Interviewer: The target is the Condensin complex subunit 1 C-terminal domain-containing protein from Streblomastix strix, possibly just one domain of it: MLECDGINKIFALFQQTEDEYKKNQAAVCIGRLFKSREIENRQMRSEIIAHLKTMINDPDEWNKNQSRFSLKFLAQNAVNRAEIEADGFVIPEQNAD

The starting binder is an antibody Fv: VH: DVQLQESGPGLVKPSQSLSLTCSVTGYSKDSENRVNWIRQFPGNKLEWMGYIYDKEITDYNPSLKNRVSITRDTSKNQFFLKLNSVTAEDTARYYCTRAEDNRAYWGQGTLVTVSA VL: DIVMTQSQKFMSTSVGDRVSITCKASQNVYNFLAWYQQKPGQSPKLLIYSTSNRATGVPDRFTGSGSGTDFTLTINNMKSEDLADYFCQQTLLFPRTFGAGTKLELK

In silico complex, binder last:
Amino acid sequence: MLECDGINKIFALFQQTEDEYKKNQAAVCIGRLFKSREIENRQMRSEIIAHLKTMINDPDEWNKNQSRFSLKFLAQNAVNRAEIEADGFVIPEQNAD
Amino acid sequence: DVQLQESGPGLVKPSQSLSLTCSVTGYSKDSENRVNWIRQFPGNKLEWMGYIYDKEITDYNPSLKNRVSITRDTSKNQFFLKLNSVTAEDTARYYCTRAEDNRAYWGQGTLVTVSA
Amino acid sequence: DIVMTQSQKFMSTSVGDRVSITCKASQNVYNFLAWYQQKPGQSPKLLIYSTSNRATGVPDRFTGSGSGTDFTLTINNMKSEDLADYFCQQTLLFPRTFGAGTKLELK
């Protein structure tokens, strides 16, 4: 399990950086690390999911695709999925184009 | 269409628990059923209390300081709110809601007065 | 928690007017902003989701705009049935939070 200093450092970067590019990459990274695993820290779960949702309509194709993948990976866990979908949010299908 | 209807006692004494039922019609009771509880105080302030998703996954407003629990009975398509150790400050109209992207469903709300 | 501020508690208006109700978030909520209408004795009704999308059945005279921290609900050609309380809600983070409301009144 990679909840050690590495994950906490990535989340700290996510929170502290003013560089949107680094913030996007950190969010995607955490989303992949928690594939099928609950993000147990409530603040991390809320902030990472919220940020990934903001990337869904980003004009950058990498941001759109990676945020979709990260949200789908997170949604394999029921607690993460509940937070993603609580207000009826639907993760876009990656092959719509 | 989805319909929600709240029910429960209108008067609760301080230090007791309030218990409310949300009855939902118009959709499947399988996975993806989700309900939020929202209350509206005198003076119109709205407060999100928490949700239940699927069978038992919940999240609660930290402002309620662990006094709240939300549960469901899938066989009757009902959801329940319990709020412990109530005071007069918990007097409000309580709503169960279901949100979707382009629609939100709200019950009519039930008034709960906390008074000695 | 994200604080939602509606600086005008009351607004006086007339039928036919263009009315703009503002909402400020204490931090960037991107486009995750909804508007609700509540008439006396009724439950809140969703008007606008994702800043600018009208909910099902909402007339064209209601429009939403803004981004980030500053949002506006505009009612064009105000009608008497539009006299109500209006609330903004951020839908980015849990707990979900609402503005305190703006009541539209006749002059």

Where do they meet?

Designer: On helical stretches spanning R42 to T54 and A78 to E85, plus the loop from A86 to F89. Target residues go unprefixed, while H: and L: mark the antibody's heavy and light chains, each numbered sequentially. Every structure and outcome here is a computer prediction, with no laboratory measurement behind it.

Interviewer: Call the best design so far the template. What does the opening round do with H:R34H in CDR-H1 and L:Y30G in CDR-L1?

Designer: The pair ranks higher and becomes the template. The arginine hydrogen-bonds to the backbone of E85 and A86, and histidine keeps only the A86 bond. Glycine gives up the tyrosine's contact with T54. Nearby, H:N36 bonds to the A86 backbone, L:N31 bonds to N57, and L:F32 reaches F89. Smaller residues may let the loops settle differently, but neither edit can be credited alone.

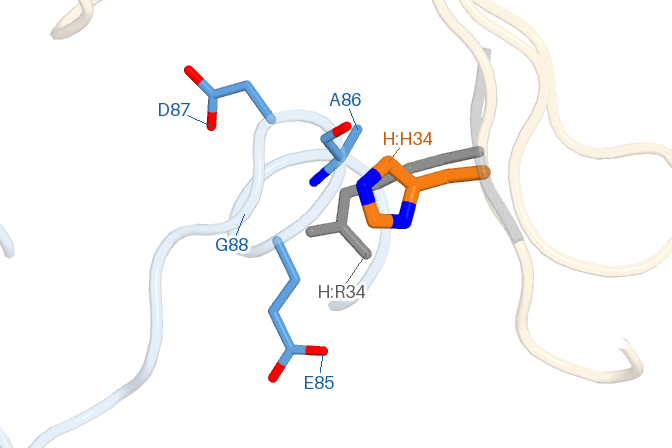
H:R34H beside E85, A86, D87 and G88, with the old side chain gray, the new one orange and target residues blue. Dashes in these pictures mark polar contacts in a single prediction; the text follows the consensus of the predictions, so the two can differ.

Interviewer: What about H:I57V in CDR-H2?

Designer: It ranks about level, so the template stays. Valine covers the same nonpolar patch of A78, V79 and A82, which suggests isoleucine's extra carbon adds little.

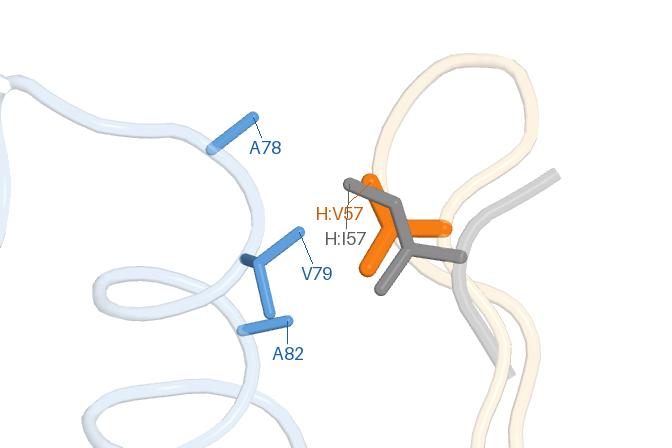
H:I57V with A78, V79 and A82.

Interviewer: And L:L93R in CDR-L3?

Designer: The predicted effect is positive, and the edit is carried forward. Leucine rests against S46 and A50. Arginine keeps the A50 contact and hydrogen-bonds to S46. A long side chain with a polar tip plausibly suits this partly polar helix surface.

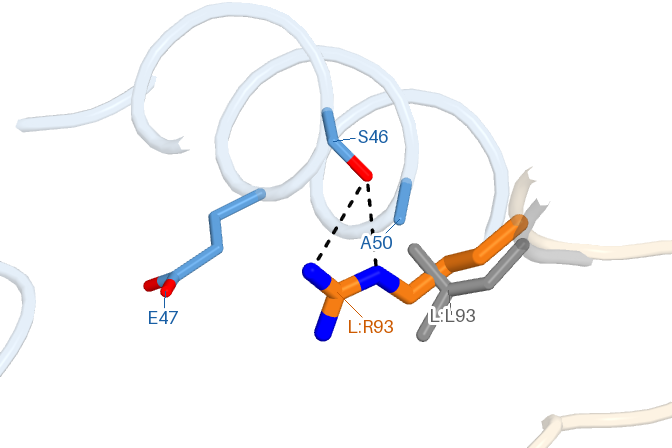
L:L93R near S46, E47 and A50.

Interviewer: How does H:I57V fare on this new template?

Designer: The ranking is essentially unchanged, and isoleucine stays. Here it touches A78 and V79, while valine also meets A82. Either branched, nonpolar residue seems adequate.

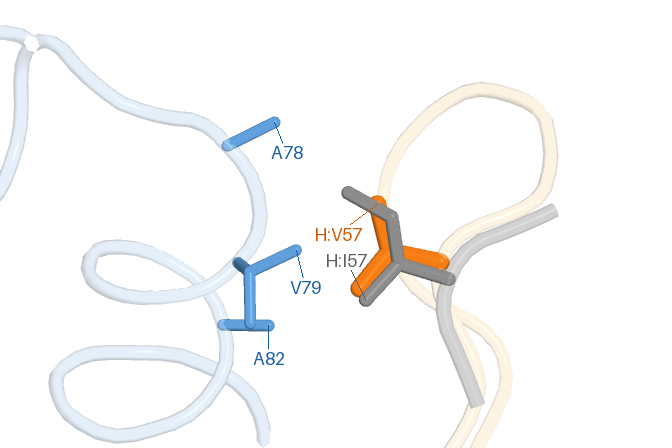
H:I57V alongside A78, V79 and A82.

Interviewer: What happens with H:Y51I, also in CDR-H2?

Designer: It ranks far lower and is dropped. Tyrosine lies against A82 and A86, whereas isoleucine only grazes A86. H:H34 and H:N36 also lose contacts with A86, and H:Y53 loses its bond to R81. The broad ring probably fits over these small alanines and supports its neighbours.

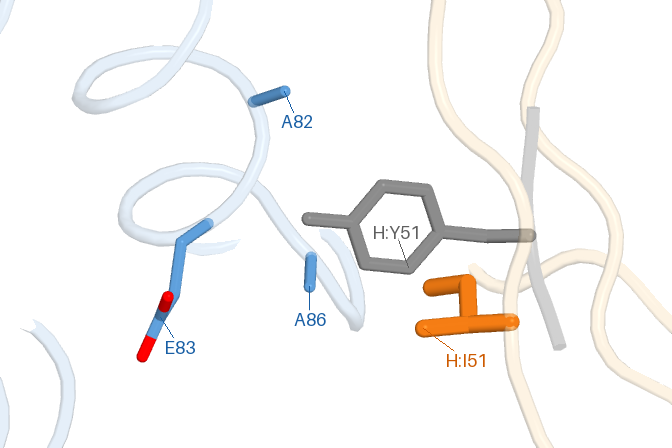
H:Y51I with A82, E83 and A86.

Interviewer: And H:Y53L, in the same loop?

Designer: The predicted effect is strongly negative, so tyrosine remains. It hydrogen-bonds to R81 and E85 while lying along them and the alanines A82 and A86. Leucine, with no hydroxyl and less reach, keeps only A82, and neighbouring residues lose their hold on A86. This spot appears to need a ring with a polar tip.

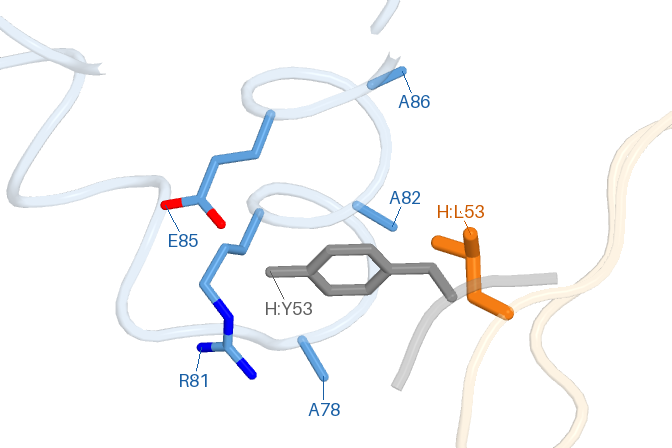
H:Y53L amid A78, R81, A82, E85 and A86.

Interviewer: What does H:Y60F do, further along CDR-H2?

Designer: Its effect is neutral, and it is not kept. Both rings only brush R42, so the hydroxyl seems to contribute little.

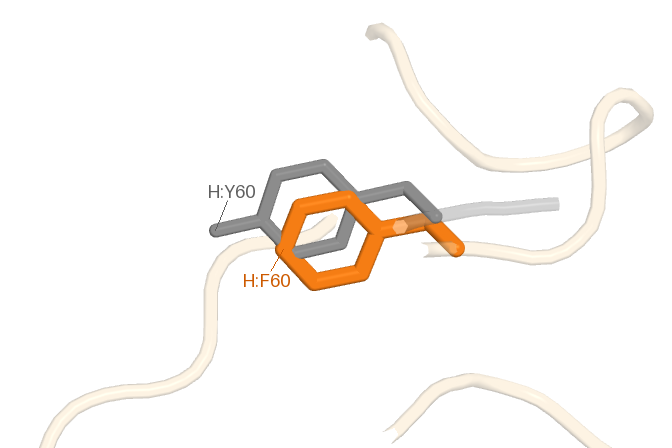
H:Y60F, with no target residue close enough to draw.

Interviewer: How about H:E100Q in CDR-H3?

Designer: The rank hardly moves, and the template stands. Glutamate and glutamine both sit at the fringe of D87 and G88. Removing a negative charge near an aspartate could help in principle, but the contact is probably too faint to matter.

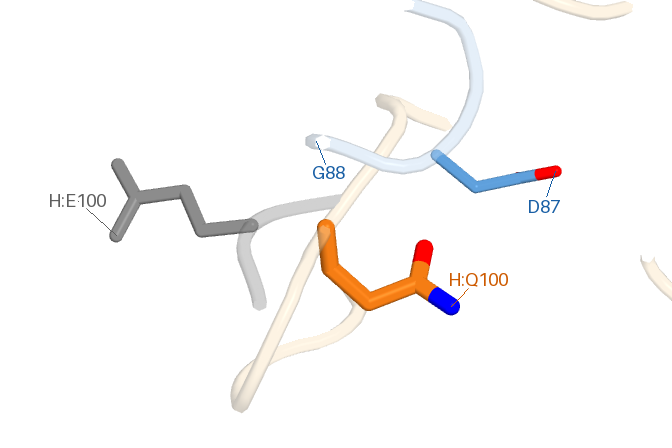
H:E100Q near D87 and G88.

Interviewer: What comes of H:V35W in CDR-H1?

Designer: This one ranks higher and joins the template. Neither residue has a lasting contact with the target, so the cause is probably indirect, perhaps the larger ring repositioning the loop. H:E32 gains a salt bridge with R81, and H:H34 now sits against A82 and bonds to its backbone. In exchange, H:N36 and H:Y51 lose contacts with A86, and H:Y53 lies less closely along R81.

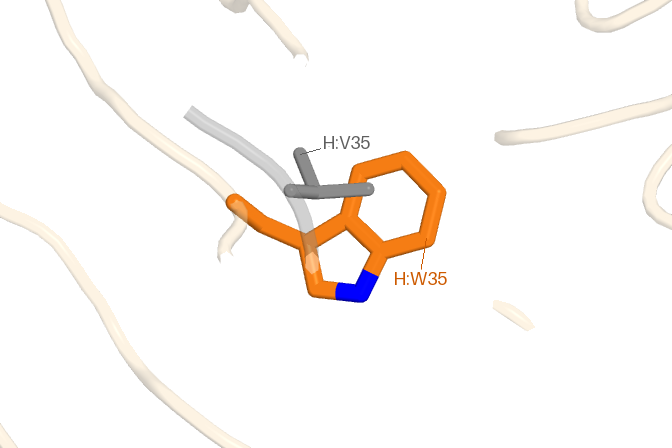
H:V35W, with no target residue within drawing range.

Interviewer: Over in CDR-L1, what about L:F32V?

Designer: The predicted effect is negative, so it is discarded. Phenylalanine lies against K53 and F89, a natural place for a ring between a lysine's carbon chain and another aromatic. Valine, apparently too short, holds neither. Heavy-chain contacts with R42 also go, and gains around E85, A86 and V90 evidently fail to compensate.

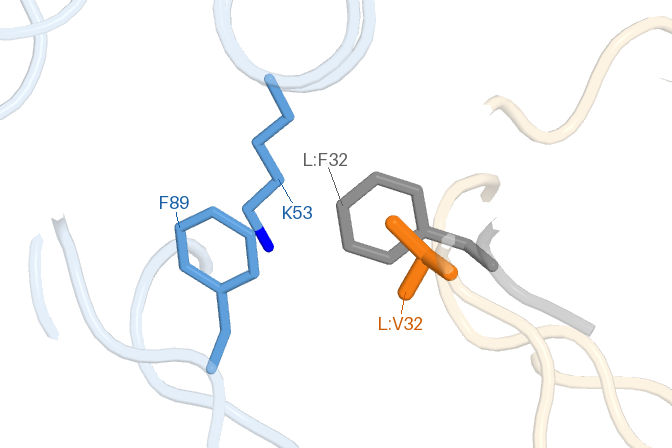
L:F32V with K53 and F89.

Interviewer: And L:F32L at that position?

Designer: It ranks on a par with the template, which keeps phenylalanine. Leucine still touches both K53 and F89. Taken with valine, this suggests that nonpolar reach matters more here than aromaticity.

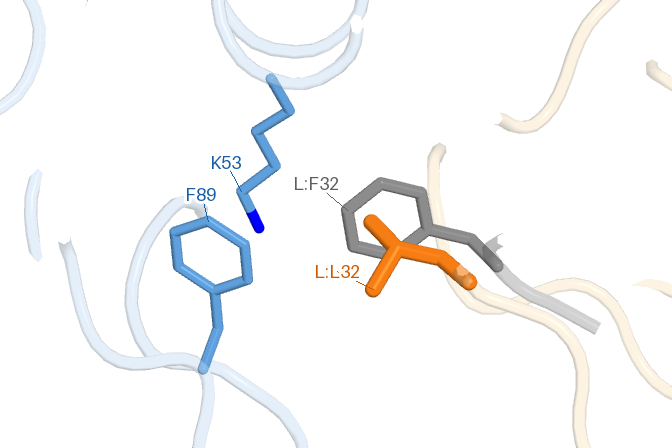
L:F32L beside K53 and F89.

Interviewer: What does the round combining H:H34M and L:R93M show?

Designer: There is no clear change, and neither edit is adopted. H:M34 keeps the contacts with A82 and A86 but loses histidine's bond to the A82 backbone. L:R93 lies along E47 and A50 in this template, without its earlier S46 bond, and methionine touches all of those residues. Length may therefore matter more than charge at that position, although the paired edits could mask each other.

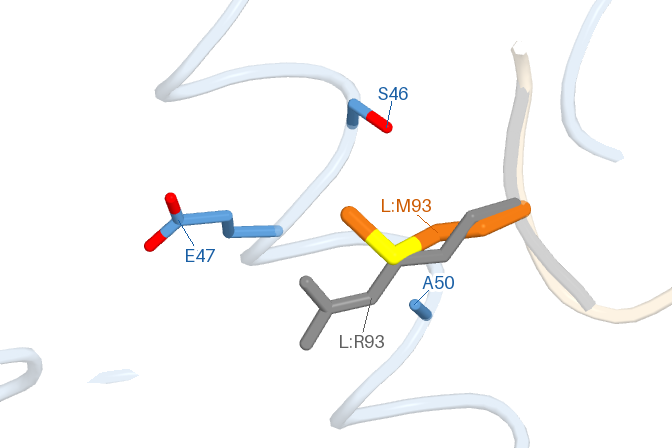
L:R93M with S46, E47 and A50.

Interviewer: What about H:Y51R?

Designer: It ranks much lower, and tyrosine stays. Arginine preserves the A82 contact and even bonds to that residue's backbone, while H:Y60 and H:P62 lose touch with R42. The local contacts do not explain so large a fall. Since isoleucine also fares badly, the ring's shape may be what counts.

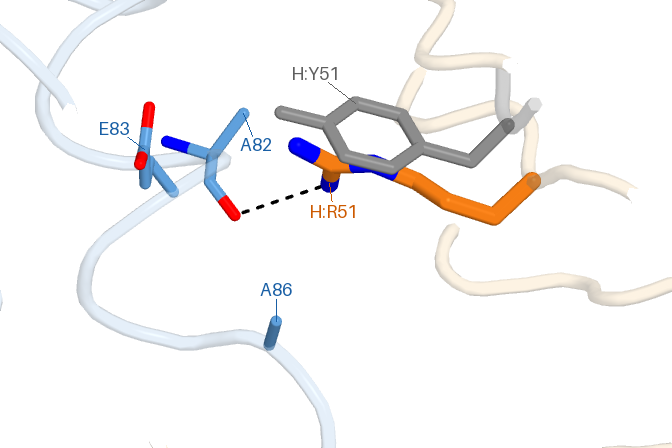
H:Y51R near A82, E83 and A86.

Interviewer: How do H:D59E and H:Y60E do together in CDR-H2?

Designer: Their predicted effect is roughly neutral, so the template holds. The aspartate forms a salt bridge with R42. The longer glutamate reaches R45 as well, but comes close to the similarly charged E83. The backbone bond that H:Y60 makes to R42 in this template also disappears. Gains and losses may cancel.

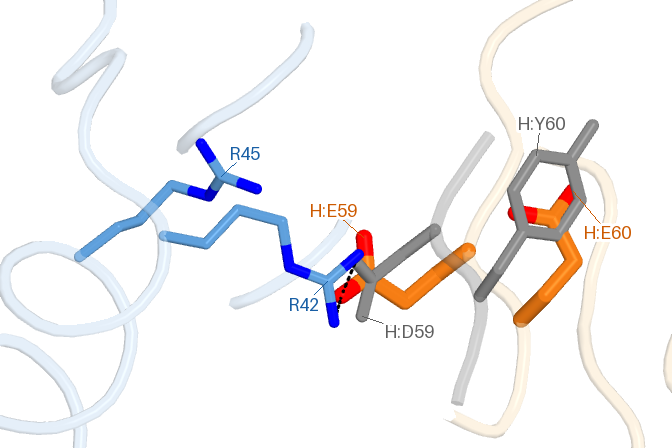
H:D59E and H:Y60E with R42 and R45.

Interviewer: And H:H34F combined with L:R96V in CDR-L3?

Designer: The predicted effect is sharply negative, and both are left out. Phenylalanine touches A82, E85 and A86 but cannot make histidine's backbone bond. Valine abolishes the arginine's salt bridge with D87. That bridge is the likelier cause, since the design with H:M34 loses the same backbone bond without falling, but no variant separates the two edits.

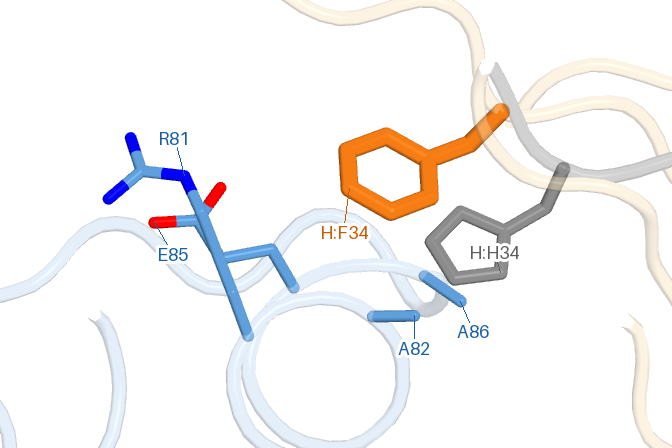
H:H34F amid R81, A82, E85 and A86.

Interviewer: Which design comes out best overall?

Designer: The one carrying H:R34H, H:V35W, L:Y30G and L:L93R. It ranks far higher than the start and its interface is predicted with confidence, though whether it really binds is unknown. Its sequence is: VH: DVQLQESGPGLVKPSQSLSLTCSVTGYSKDSENHWNWIRQFPGNKLEWMGYIYDKEITDYNPSLKNRVSITRDTSKNQFFLKLNSVTAEDTARYYCTRAEDNRAYWGQGTLVTVSA VL: DIVMTQSQKFMSTSVGDRVSITCKASQNVGNFLAWYQQKPGQSPKLLIYSTSNRATGVPDRFTGSGSGTDFTLTINNMKSEDLADYFCQQTLRFPRTFGAGTKLELK

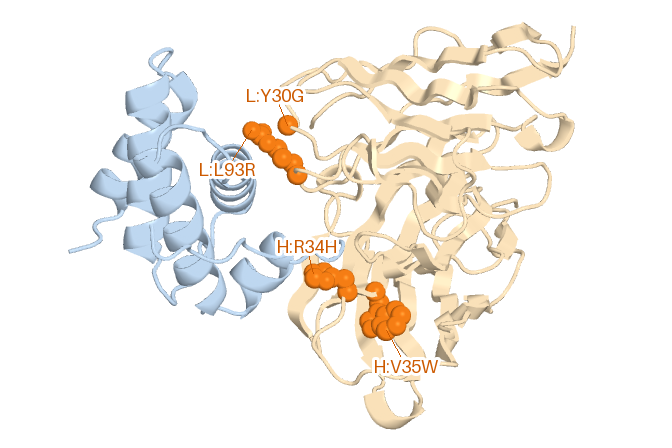
The whole final complex, with the target pale blue, the binder pale orange and side chains that differ from the start as orange spheres.

Interviewer: So what does this target want from a binder?

Designer: The predictions favor tyrosines at H:51 and H:53, with their rings against A82 and H:Y53 bonded to R81. Beside them, they favor H:H34 over A82 and A86, with a bulky H:W35 that seems to act indirectly. H:57 takes isoleucine or valine against A78 and V79. On the light chain, L:32 needs enough nonpolar reach for K53 and F89, and L:93 suits a long side chain along E47 and A50.

Complementary charges complete the modelled interface: H:E32 with R81, an acid at H:59 with R42, and L:R96 with D87. The side chains at H:60 and H:100 appear less important. The predictions argue against replacing either key tyrosine, shortening L:32 to valine and, less certainly, giving up the salt bridge to D87.